User: What chemical problem does this site on the TIGR02444 family protein from Alphaproteobacteria pose for a nanobody?

Model: It is a helical surface where acidic and basic side chains lie among aromatic and aliphatic ones. A binder has to cover the nonpolar parts while accommodating both kinds of charge. The structures and binding outcomes here are all computed predictions, not experimental measurements.

User: The target sequence is: MAKPEAKAETKADAKPGLWAFSTDIYERQGVADICLALQDKFGLDVNLLLYGCWRGERLSEPEMAAAMELVANWRDEIVRPLRRLRRLLKPGFPPIPENDLQVFRHRVADVELEAERLQQQVLESVGADTLAPNAAAAAANLATYMRVSEVPLNDRTQALVVALLAAVFPEPS

The starting nanobody is: QVQLVESGGGLVQAGGSLRLSCAASGFTVRAQNMYWYRQAPGKEREWVAAIRFFDGSTEYADSVKGRFTISRDNAKNTVYLQMNSLKPEDTAVYYCYVYLRVRYWGQGTQVTVSA

Structure prediction before any mutation:
Amino acid sequence: MAKPEAKAETKADAKPGLWAFSTDIYERQGVADICLALQDKFGLDVNLLLYGCWRGERLSEPEMAAAMELVANWRDEIVRPLRRLRRLLKPGFPPIPENDLQVFRHRVADVELEAERLQQQVLESVGADTLAPNAAAAAANLATYMRVSEVPLNDRTQALVVALLAAVFPEPS
Amino acid sequence: QVQLVESGGGLVQAGGSLRLSCAASGFTVRAQNMYWYRQAPGKEREWVAAIRFFDGSTEYADSVKGRFTISRDNAKNTVYLQMNSLKPEDTAVYYCYVYLRVRYWGQGTQVTVSA
């Protein structure tokens, strides 16, 4: 899976691997809906959104563009076609027997998930910083990602980004 | 080392209920798509239920829709199958399943539904 490759941390608050960070965050209430809204309405990549939150340092525009480029072909040629196939098969595909079809479809879903992990493995391999995820860097990185992606910071996108940051970096209770 | 250990099977009369558990180790269930399959005597293994990693959405084979519910407890790293309104046709060995680069099956738990 997403492995904390070659990183040996001695403290309880050491930086998690990208996949572990992403799966923990995505489980939190509201996060999936926020990420899907940014993806479906504005074309942003959920993996890059989470990558931006995960990096403890600010990324420059060239660094963000490089991360976007690094994953674009894999996402567009592998992940998205697998997702499209999985969705296409959801209602069935007569005359294929329904249970056999759903077994096949679930194999596609498993491969799609593995393709997501591989994408994050690539992103993690080029993220060199050891700083823990933090709200200030994440806010800057999401703004940079949106700017490089030419997605406007309007009332709607700003509200979604603010909500995402609040979910990722909640106030201590 | 990935392990899946099913429990909760048994003998029950038609109309009854059972809850199956699948305790997972060696990986985190919240990070995977998780599945229940079953195999009746002399039949091929068939898919029963799925719970997706991404949004926790659930799907069911037509034969069990409305009667079975898959769920997970991330704190216990466990997946459940609540089986209600059981029928003799539900008699089978039930298996928990995950794909993590290779396929992993649990040992299975027997469910027997008497008329």
């Amino acid at each position: 899976m997403a492995k904390p490759e070659a990183k040996a941390e001695t403290k309880a608050d050491a930086k998690p691997g990208l996949w572990a960070f992403s799966t923990d965050i995505y489980e939190r209430q509201g996060v999936a809906d926020i990420c899907l809204a940014l993806q479906d309405k504005f074309g942003l990549d959920v993996n890059l959104l989470l990558y931006g939150c995960w990096r403890g340092e600010r990324l420059s525009e060239p660094e963000m563009a490089a991360a976007m480029e690094l994953v674009a072909n894999w996402r567009d040629e592998i992940v998205r076609p697998l997702r499209r196939l999985r969705r296409l098969l959801k209602p069935g595909f007569p005359p294929i027997p329904e249970n056999d079809l759903q077994v096949f479809r679930h194999r596609v879903a498993d491969v799609e998930l593995e393709a997501e992990r591989l994408q994050q493995q690539v992103l993690e391999s080029v993220g060199a910083d050891t700083l823990a995820p933090n709200a200030a860097a994440a806010a800057a990185n999401l703004a940079t990602y949106m700017r490089v992606s030419e997605v406007p910071l309007n009332d709607r996108t700003q509200a979604l980004v603010v909500a995402l940051l609040a979910a990722v970096f909640p106030e201590p209770s | 080392q990935v392990q899946l250990v099913e429990s909760g099977g048994g003998l029950v009369q038609a109309g009854g209920s059972l809850r199956l558990s699948c305790a997972a180790s060696g990986f985190t269930v919240r990070a995977q798509n998780m599945y229940w399959y079953r195999q009746a005597p002399g039949k091929e293994r068939e898919w029963v239920a799925a719970i997706r990693f991404f949004d926790g959405s659930t799907e069911y084979a037509d034969s069990v829709k409305g009667r079975f519910t898959i769920s997970r407890d991330n704190a216990k790293n466990t997946v459940y199958l609540q089986m209600n309104s059981l029928k003799p046709e539900d008699t089978a060995v039930y298996y928990c399943y995950v794909y993590l680069r290779v396929r992993y099956w649990g040992q299975g738990t027997q469910v027997t539904v008497s008329a």

Numbering runs sequentially along each chain, with no antibody scheme. What does Tyr97Trp do in the binder's CDR3?

Model: It ranks worse than the start, which remains the working design. Either ring only grazes the target's Asp110, so the contacts don't explain the drop.

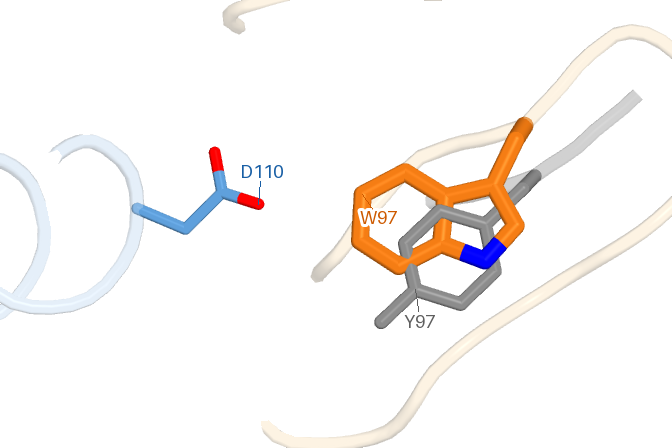
Tyr97Trp beside the target's Asp110, with the old side chain gray, the new one orange and target residues blue. Here and below, any dashes link polar atoms that lie close in one sampled model; the text counts only contacts that most of the models share.

User: And Arg103Lys, also in CDR3?

Model: The ranking hardly moves, and Arg103 stays. Lysine, like arginine, holds a positive charge near the target's Arg107, so any repulsion presumably persists.

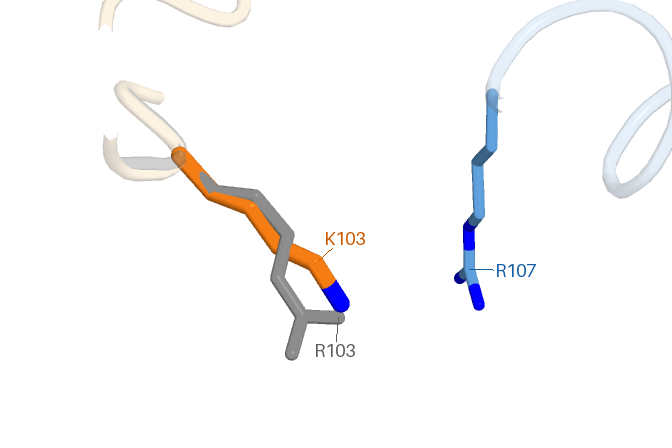
Arg103Lys with the target's Arg107.

User: How does Tyr97Ile fare?

Model: The calculation strongly disfavors it. Tyrosine only brushes the target's Asp110, yet with isoleucine the binder cannot be placed reliably. Since tryptophan also loses ground, tyrosine may suit the nanobody's own structure here, though the contacts can't establish that.

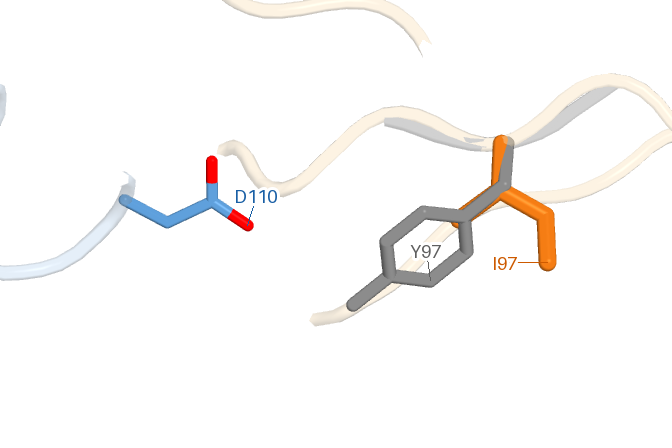
Tyr97Ile laid onto the working design's pose, near the target's Asp110.

User: What about Tyr35His in CDR1?

Model: That variant ranks far worse. Tyr35 lies against the target's His106 and Asp110, hydrogen bonding to the backbone of the first and also to the second. Histidine gives no dependable binding arrangement, perhaps because it is too short to span both partners.

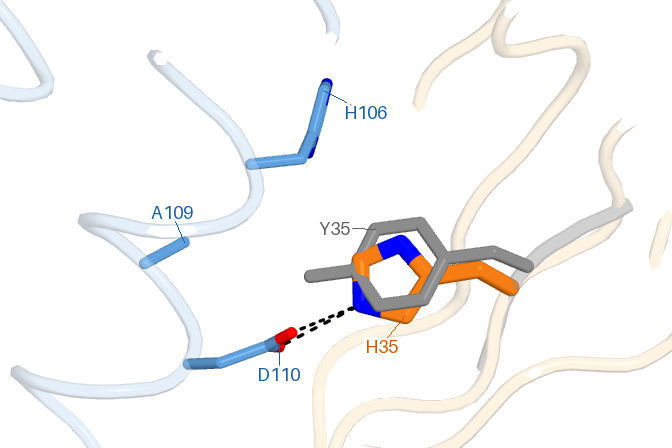
Tyr35His with the target's His106, Ala109 and Asp110.

User: What happens with Gln32Tyr/Asn33His in the same loop?

Model: The pair ranks about level and is not kept. Tyr32 rests against the target's Leu113, which glutamine only skimmed. His33 retains asparagine's hydrogen bond to the backbone of the target's Ala109 and settles against Ala109 and Leu113, but gives up the bond to Asp110. Added packing may offset the lost polar contact.

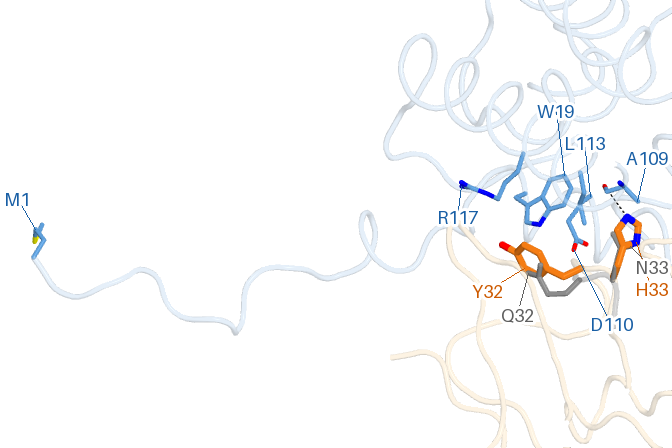
Gln32Tyr/Asn33His with target residues including Ala109, Asp110 and Leu113.

User: And Phe53Ile in CDR2?

Model: It is disfavored. Phenylalanine covers the target's Trp19, Thr23 and Leu113, while isoleucine misses Thr23. The binder's Arg30 gains a salt bridge to the target's Asp24, but its Glu59 loses a hydrogen bond to the target's His106, and its Glu44 approaches the target's similarly charged Asp100. The cost may lie in this wider shift.

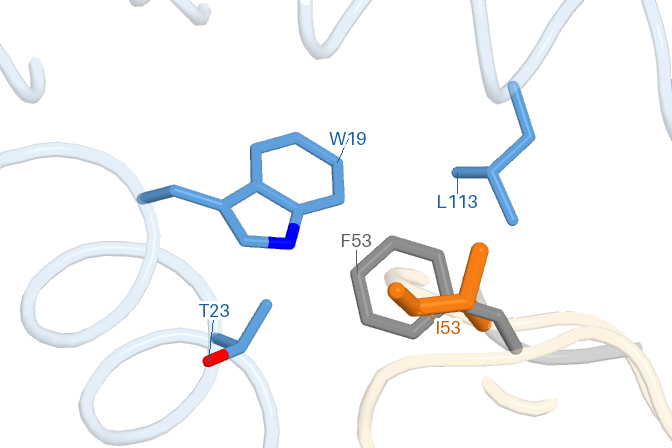
Phe53Ile with the target's Trp19, Thr23 and Leu113.

User: How does Glu59Gly, further along CDR2, compare?

Model: It ranks worse than the working design. Glutamate forms a salt bridge with the target's Arg105 and a hydrogen bond with His106. Glycine has no side chain to make either, which probably accounts for the loss.

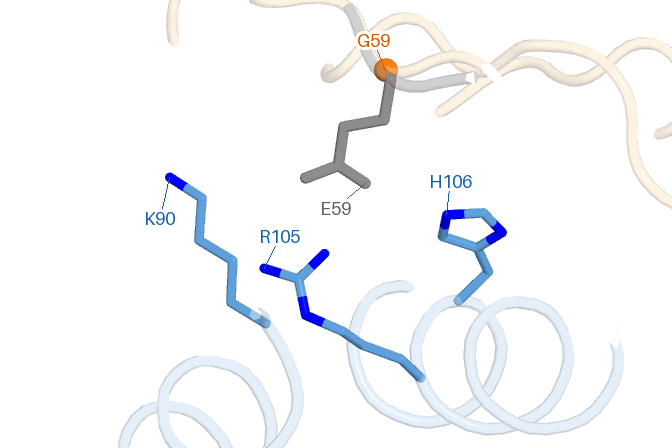
Glu59Gly with the target's Lys90, Arg105 and His106.

User: What about Ala50Val/Glu59Arg?

Model: This CDR2 pair is heavily disfavored, and the binder's position on the target becomes uncertain. Ala50 sits against the target's His106, where valine might crowd it, and arginine would put a positive charge where glutamate paired with the target's Arg105. Both are plausible causes, and this variant can't separate them.

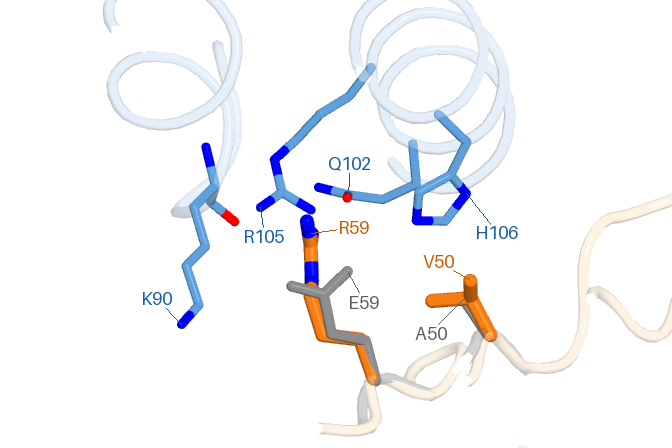
Ala50Val/Glu59Arg laid onto the working design's pose, with the target's Lys90, Gln102, Arg105 and His106.

User: What does Tyr35Asp do?

Model: It ranks far worse, with no trustworthy model of the complex. Aspartate lacks tyrosine's ring and hydroxyl, and would bring negative charge toward the target's Asp110. Alongside the histidine result, this suggests that tyrosine's reach and hydrogen bonding both matter.

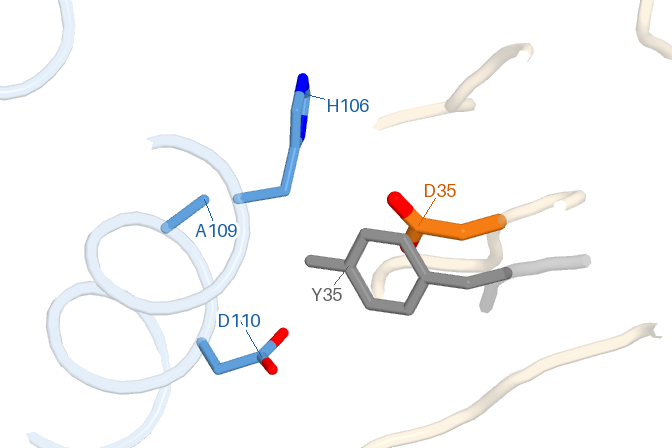
Tyr35Asp with the target's His106, Ala109 and Asp110.

User: And Tyr99His in CDR3?

Model: The calculation is essentially indifferent, so tyrosine stays. Either ring leans on the target's Asp110, and losing the contact between the binder's Phe54 and the target's Tyr26 has no evident cost.

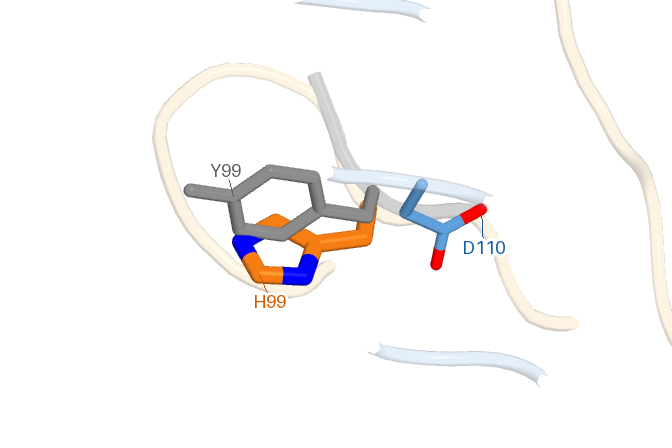
Tyr99His with the target's Asp110.

User: How does Phe53Val fare?

Model: It ranks about the same and is not adopted. Of phenylalanine's target partners, valine keeps only Leu113, and the binder's Glu59 again loses its bond to the target's His106. However, the binder's Phe54 now meets the target's Trp19, its Arg52 rests against the target's Arg86, and its Arg45 makes a backbone hydrogen bond with the target's Asn99. These gains may compensate in a way that isoleucine's do not.

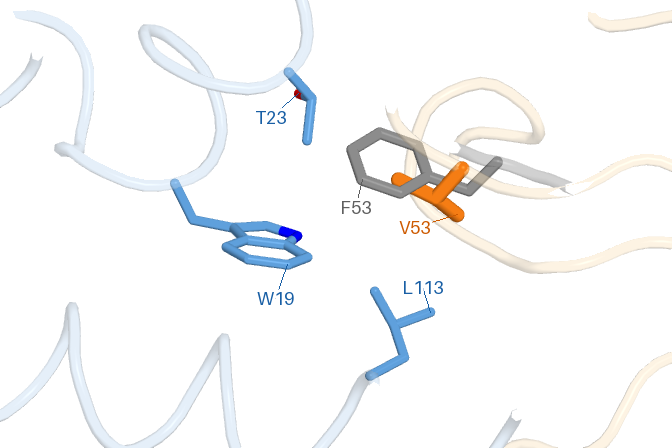
Phe53Val with the target's Trp19, Thr23 and Leu113.

User: What about its neighbor, Arg52Phe?

Model: The calculation favors it, and it becomes the working design. Arginine held a positive charge near the target's Arg86, whereas phenylalanine lies against the target's His106 and Ala109. Trading likely repulsion for nonpolar contact is a reasonable explanation. The binder's Arg30 also gains a salt bridge with the target's Asp24.

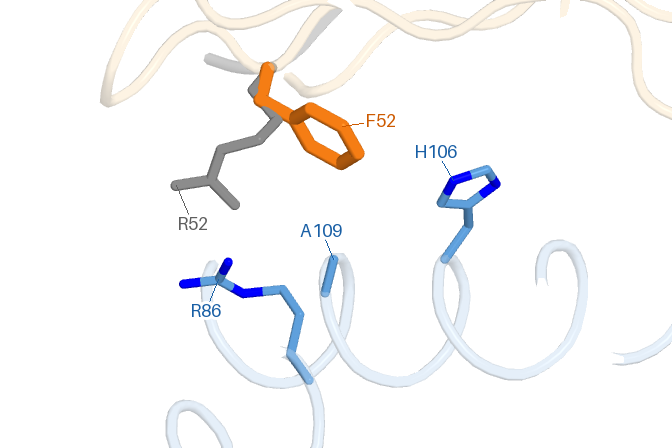
Arg52Phe with the target's Arg86, His106 and Ala109.

User: With Phe52 in place, what does Ala31Glu do in CDR1?

Model: It ranks worse. Alanine simply touches the target's Thr23. Glutamate keeps that contact, hydrogen bonds to the target's Trp19 and adds a backbone bond with Arg117, which the binder's Gln32 now engages too. These gains don't explain the result, though pulling a carboxylate out of water may cost more than they return.

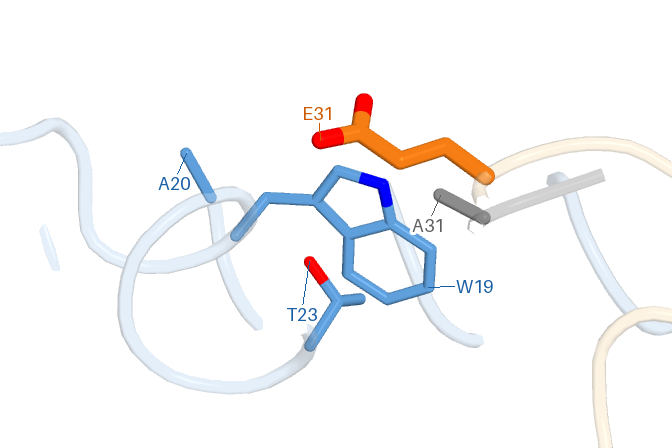
Ala31Glu with the target's Trp19, Ala20 and Thr23.

User: And Gln32Val/Arg103Lys?

Model: There is no clear difference, and neither change is retained. Valine, like glutamine, scarcely reaches the target's Leu113, and lysine leaves a positive charge beside the target's Arg107. The binder's Arg30 loses some packing with the target's Asp24, apparently harmlessly.

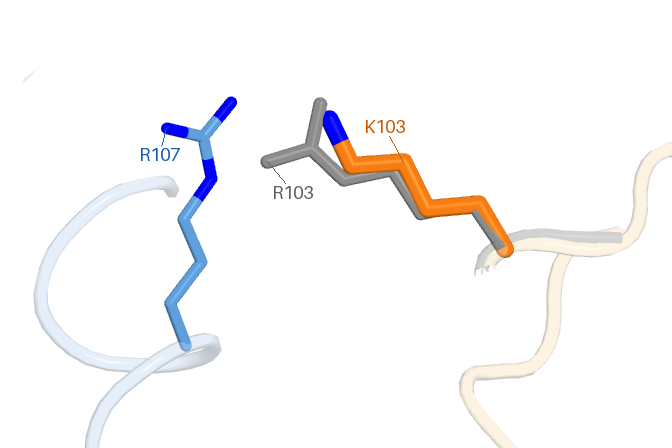
The Arg103Lys change of this variant, with the target's Arg107.

User: How does Glu59Asp compare?

Model: It is disfavored. Aspartate preserves the salt bridge to the target's Arg105 but drops the hydrogen bond to His106, and the binder's Arg30 loses packing with the target's Asp24. Taken with glycine, this suggests the position needs glutamate's length as well as its charge.

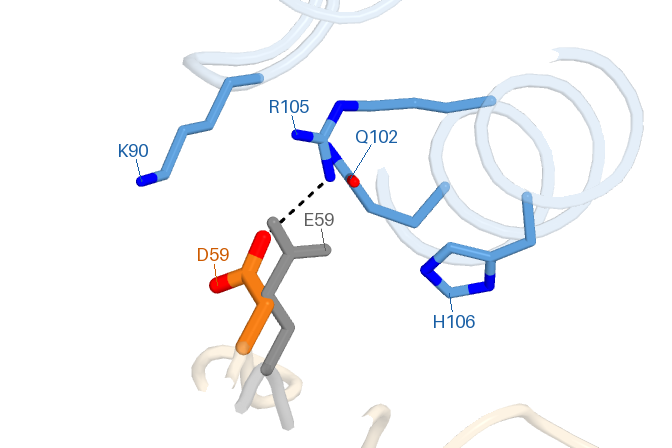
Glu59Asp with the target's Lys90, Gln102, Arg105 and His106.

User: What happens with Asn33His/Phe54Gly?

Model: The pair ranks better, and both changes join the working design. Asn33 was hydrogen bonded to the target's Asp110, whereas histidine bonds to the backbone of the target's Ala109 and nestles against Ala109 and Leu113. The binder's Phe52 loses its own contact with that alanine. Position 54 in CDR2 has only slight contact with the target's Tyr26, before and after. Neither change can take the credit alone, especially as His33 made no net difference when paired with Tyr32.

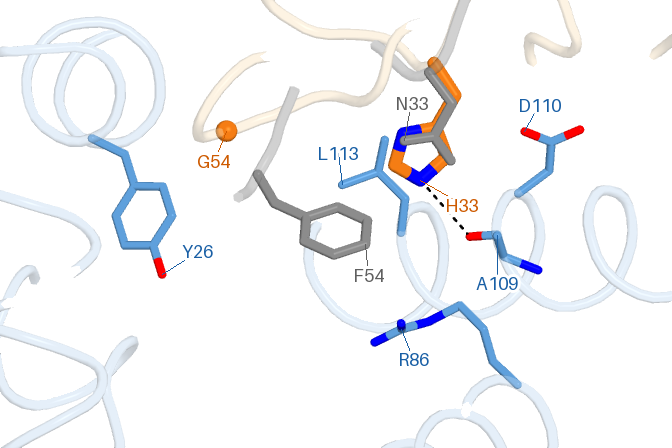
Asn33His/Phe54Gly with the target's Tyr26, Arg86, Ala109, Asp110 and Leu113.

User: And Arg103Ser?

Model: This change is favored and carried forward. Serine makes no lasting contact with the target, but it removes the positive charge that both arginine and lysine held near the target's Arg107. That residue now hydrogen bonds to the binder's framework Tyr37 and lies against its Tyr97, while the binder's Arg101 gains a salt bridge to the target's Glu114. Relieving repulsion seems to let neighboring residues engage.

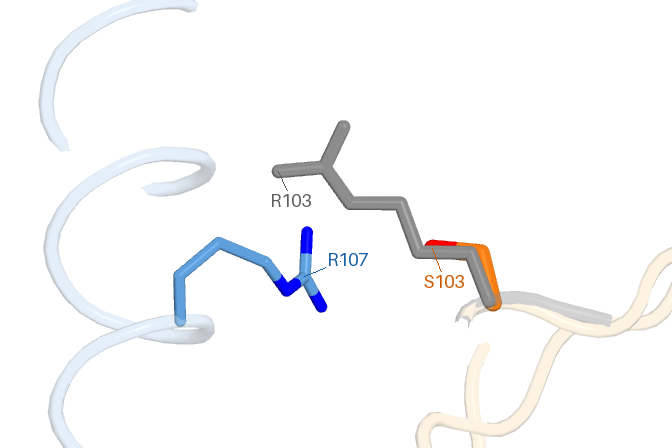
Arg103Ser with the target's Arg107.

User: What about Tyr35Asn/Ala50Tyr?

Model: It ranks far worse and is set aside. Asn35 loses tyrosine's hold on the target. Tyr50, replacing an alanine that by now only grazes the target's His106, takes over both hydrogen bonds, to the His106 backbone and to Asp110. The binder's Trp47 also reaches the target's Val103. Yet the binder's Phe52 loses the target's His106, and its Tyr37 and Tyr97 lose the target's Arg107. Supplying the same bonds from another position appears to disturb the surrounding fit, although the two changes can't be judged separately.

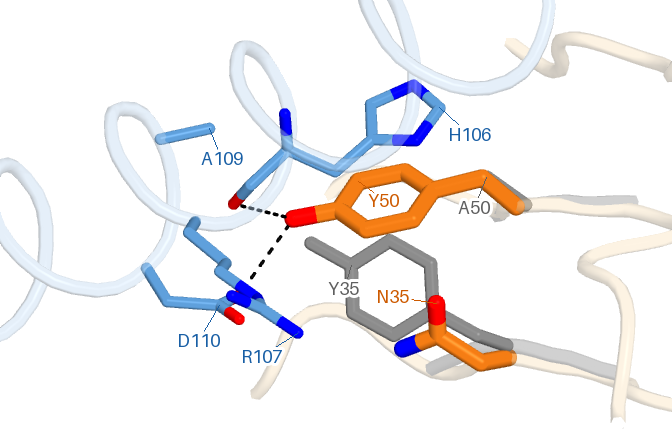
Tyr35Asn/Ala50Tyr with the target's His106, Arg107, Ala109 and Asp110.

User: Which design ranks best overall?

Model: The one carrying Asn33His/Arg52Phe/Phe54Gly/Arg103Ser. It ranks far better than the start and its interface is predicted with confidence, though actual binding is unknown.

Its sequence is: QVQLVESGGGLVQAGGSLRLSCAASGFTVRAQHMYWYRQAPGKEREWVAAIFFGDGSTEYADSVKGRFTISRDNAKNTVYLQMNSLKPEDTAVYYCYVYLRVSYWGQGTQVTVSA

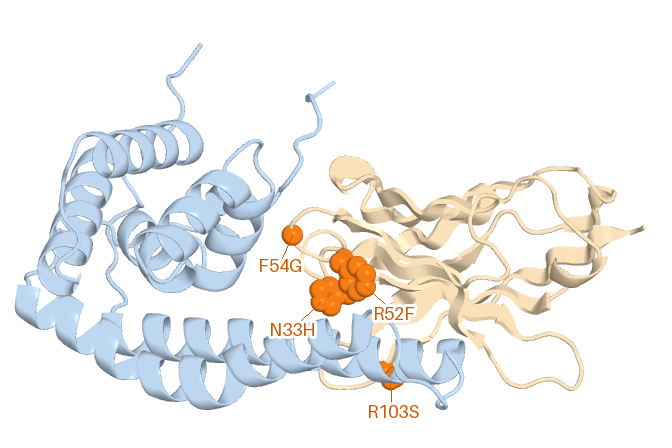
The whole final complex, with the target pale blue, the binder pale orange and side chains that differ from the start as orange spheres.

User: What does this target want from a binder?

Model: The predictions favor an interface centered on the target's helix from Gln102 to Leu113. On the binder, that means tyrosine at 35 to bridge the target's His106 and Asp110, glutamate at 59 to reach its Arg105 and His106, and phenylalanine at 52 against its His106. His33 with Gly54 is favored as a pair.

Around that core, the binder's Trp47 lies against the target's Gln102 and His106, and its Phe53 covers the target's Thr23 and Leu113. Its Arg30 and Arg101 pair with the target's Asp24 and Glu114, although these two arginines and Trp47 are never varied. A small neutral residue at binder position 103 appears to let Tyr37 and Tyr97 engage the target's Arg107. Binder positions 32 and 99 look more tolerant.

The predictions argue against positive charge at binder positions 52 and 103, replacing Tyr35 or Tyr97, shortening Glu59, and putting glutamate at 31 or isoleucine at 53. Every variant with a larger residue at 50 is also disfavored, though always alongside another change.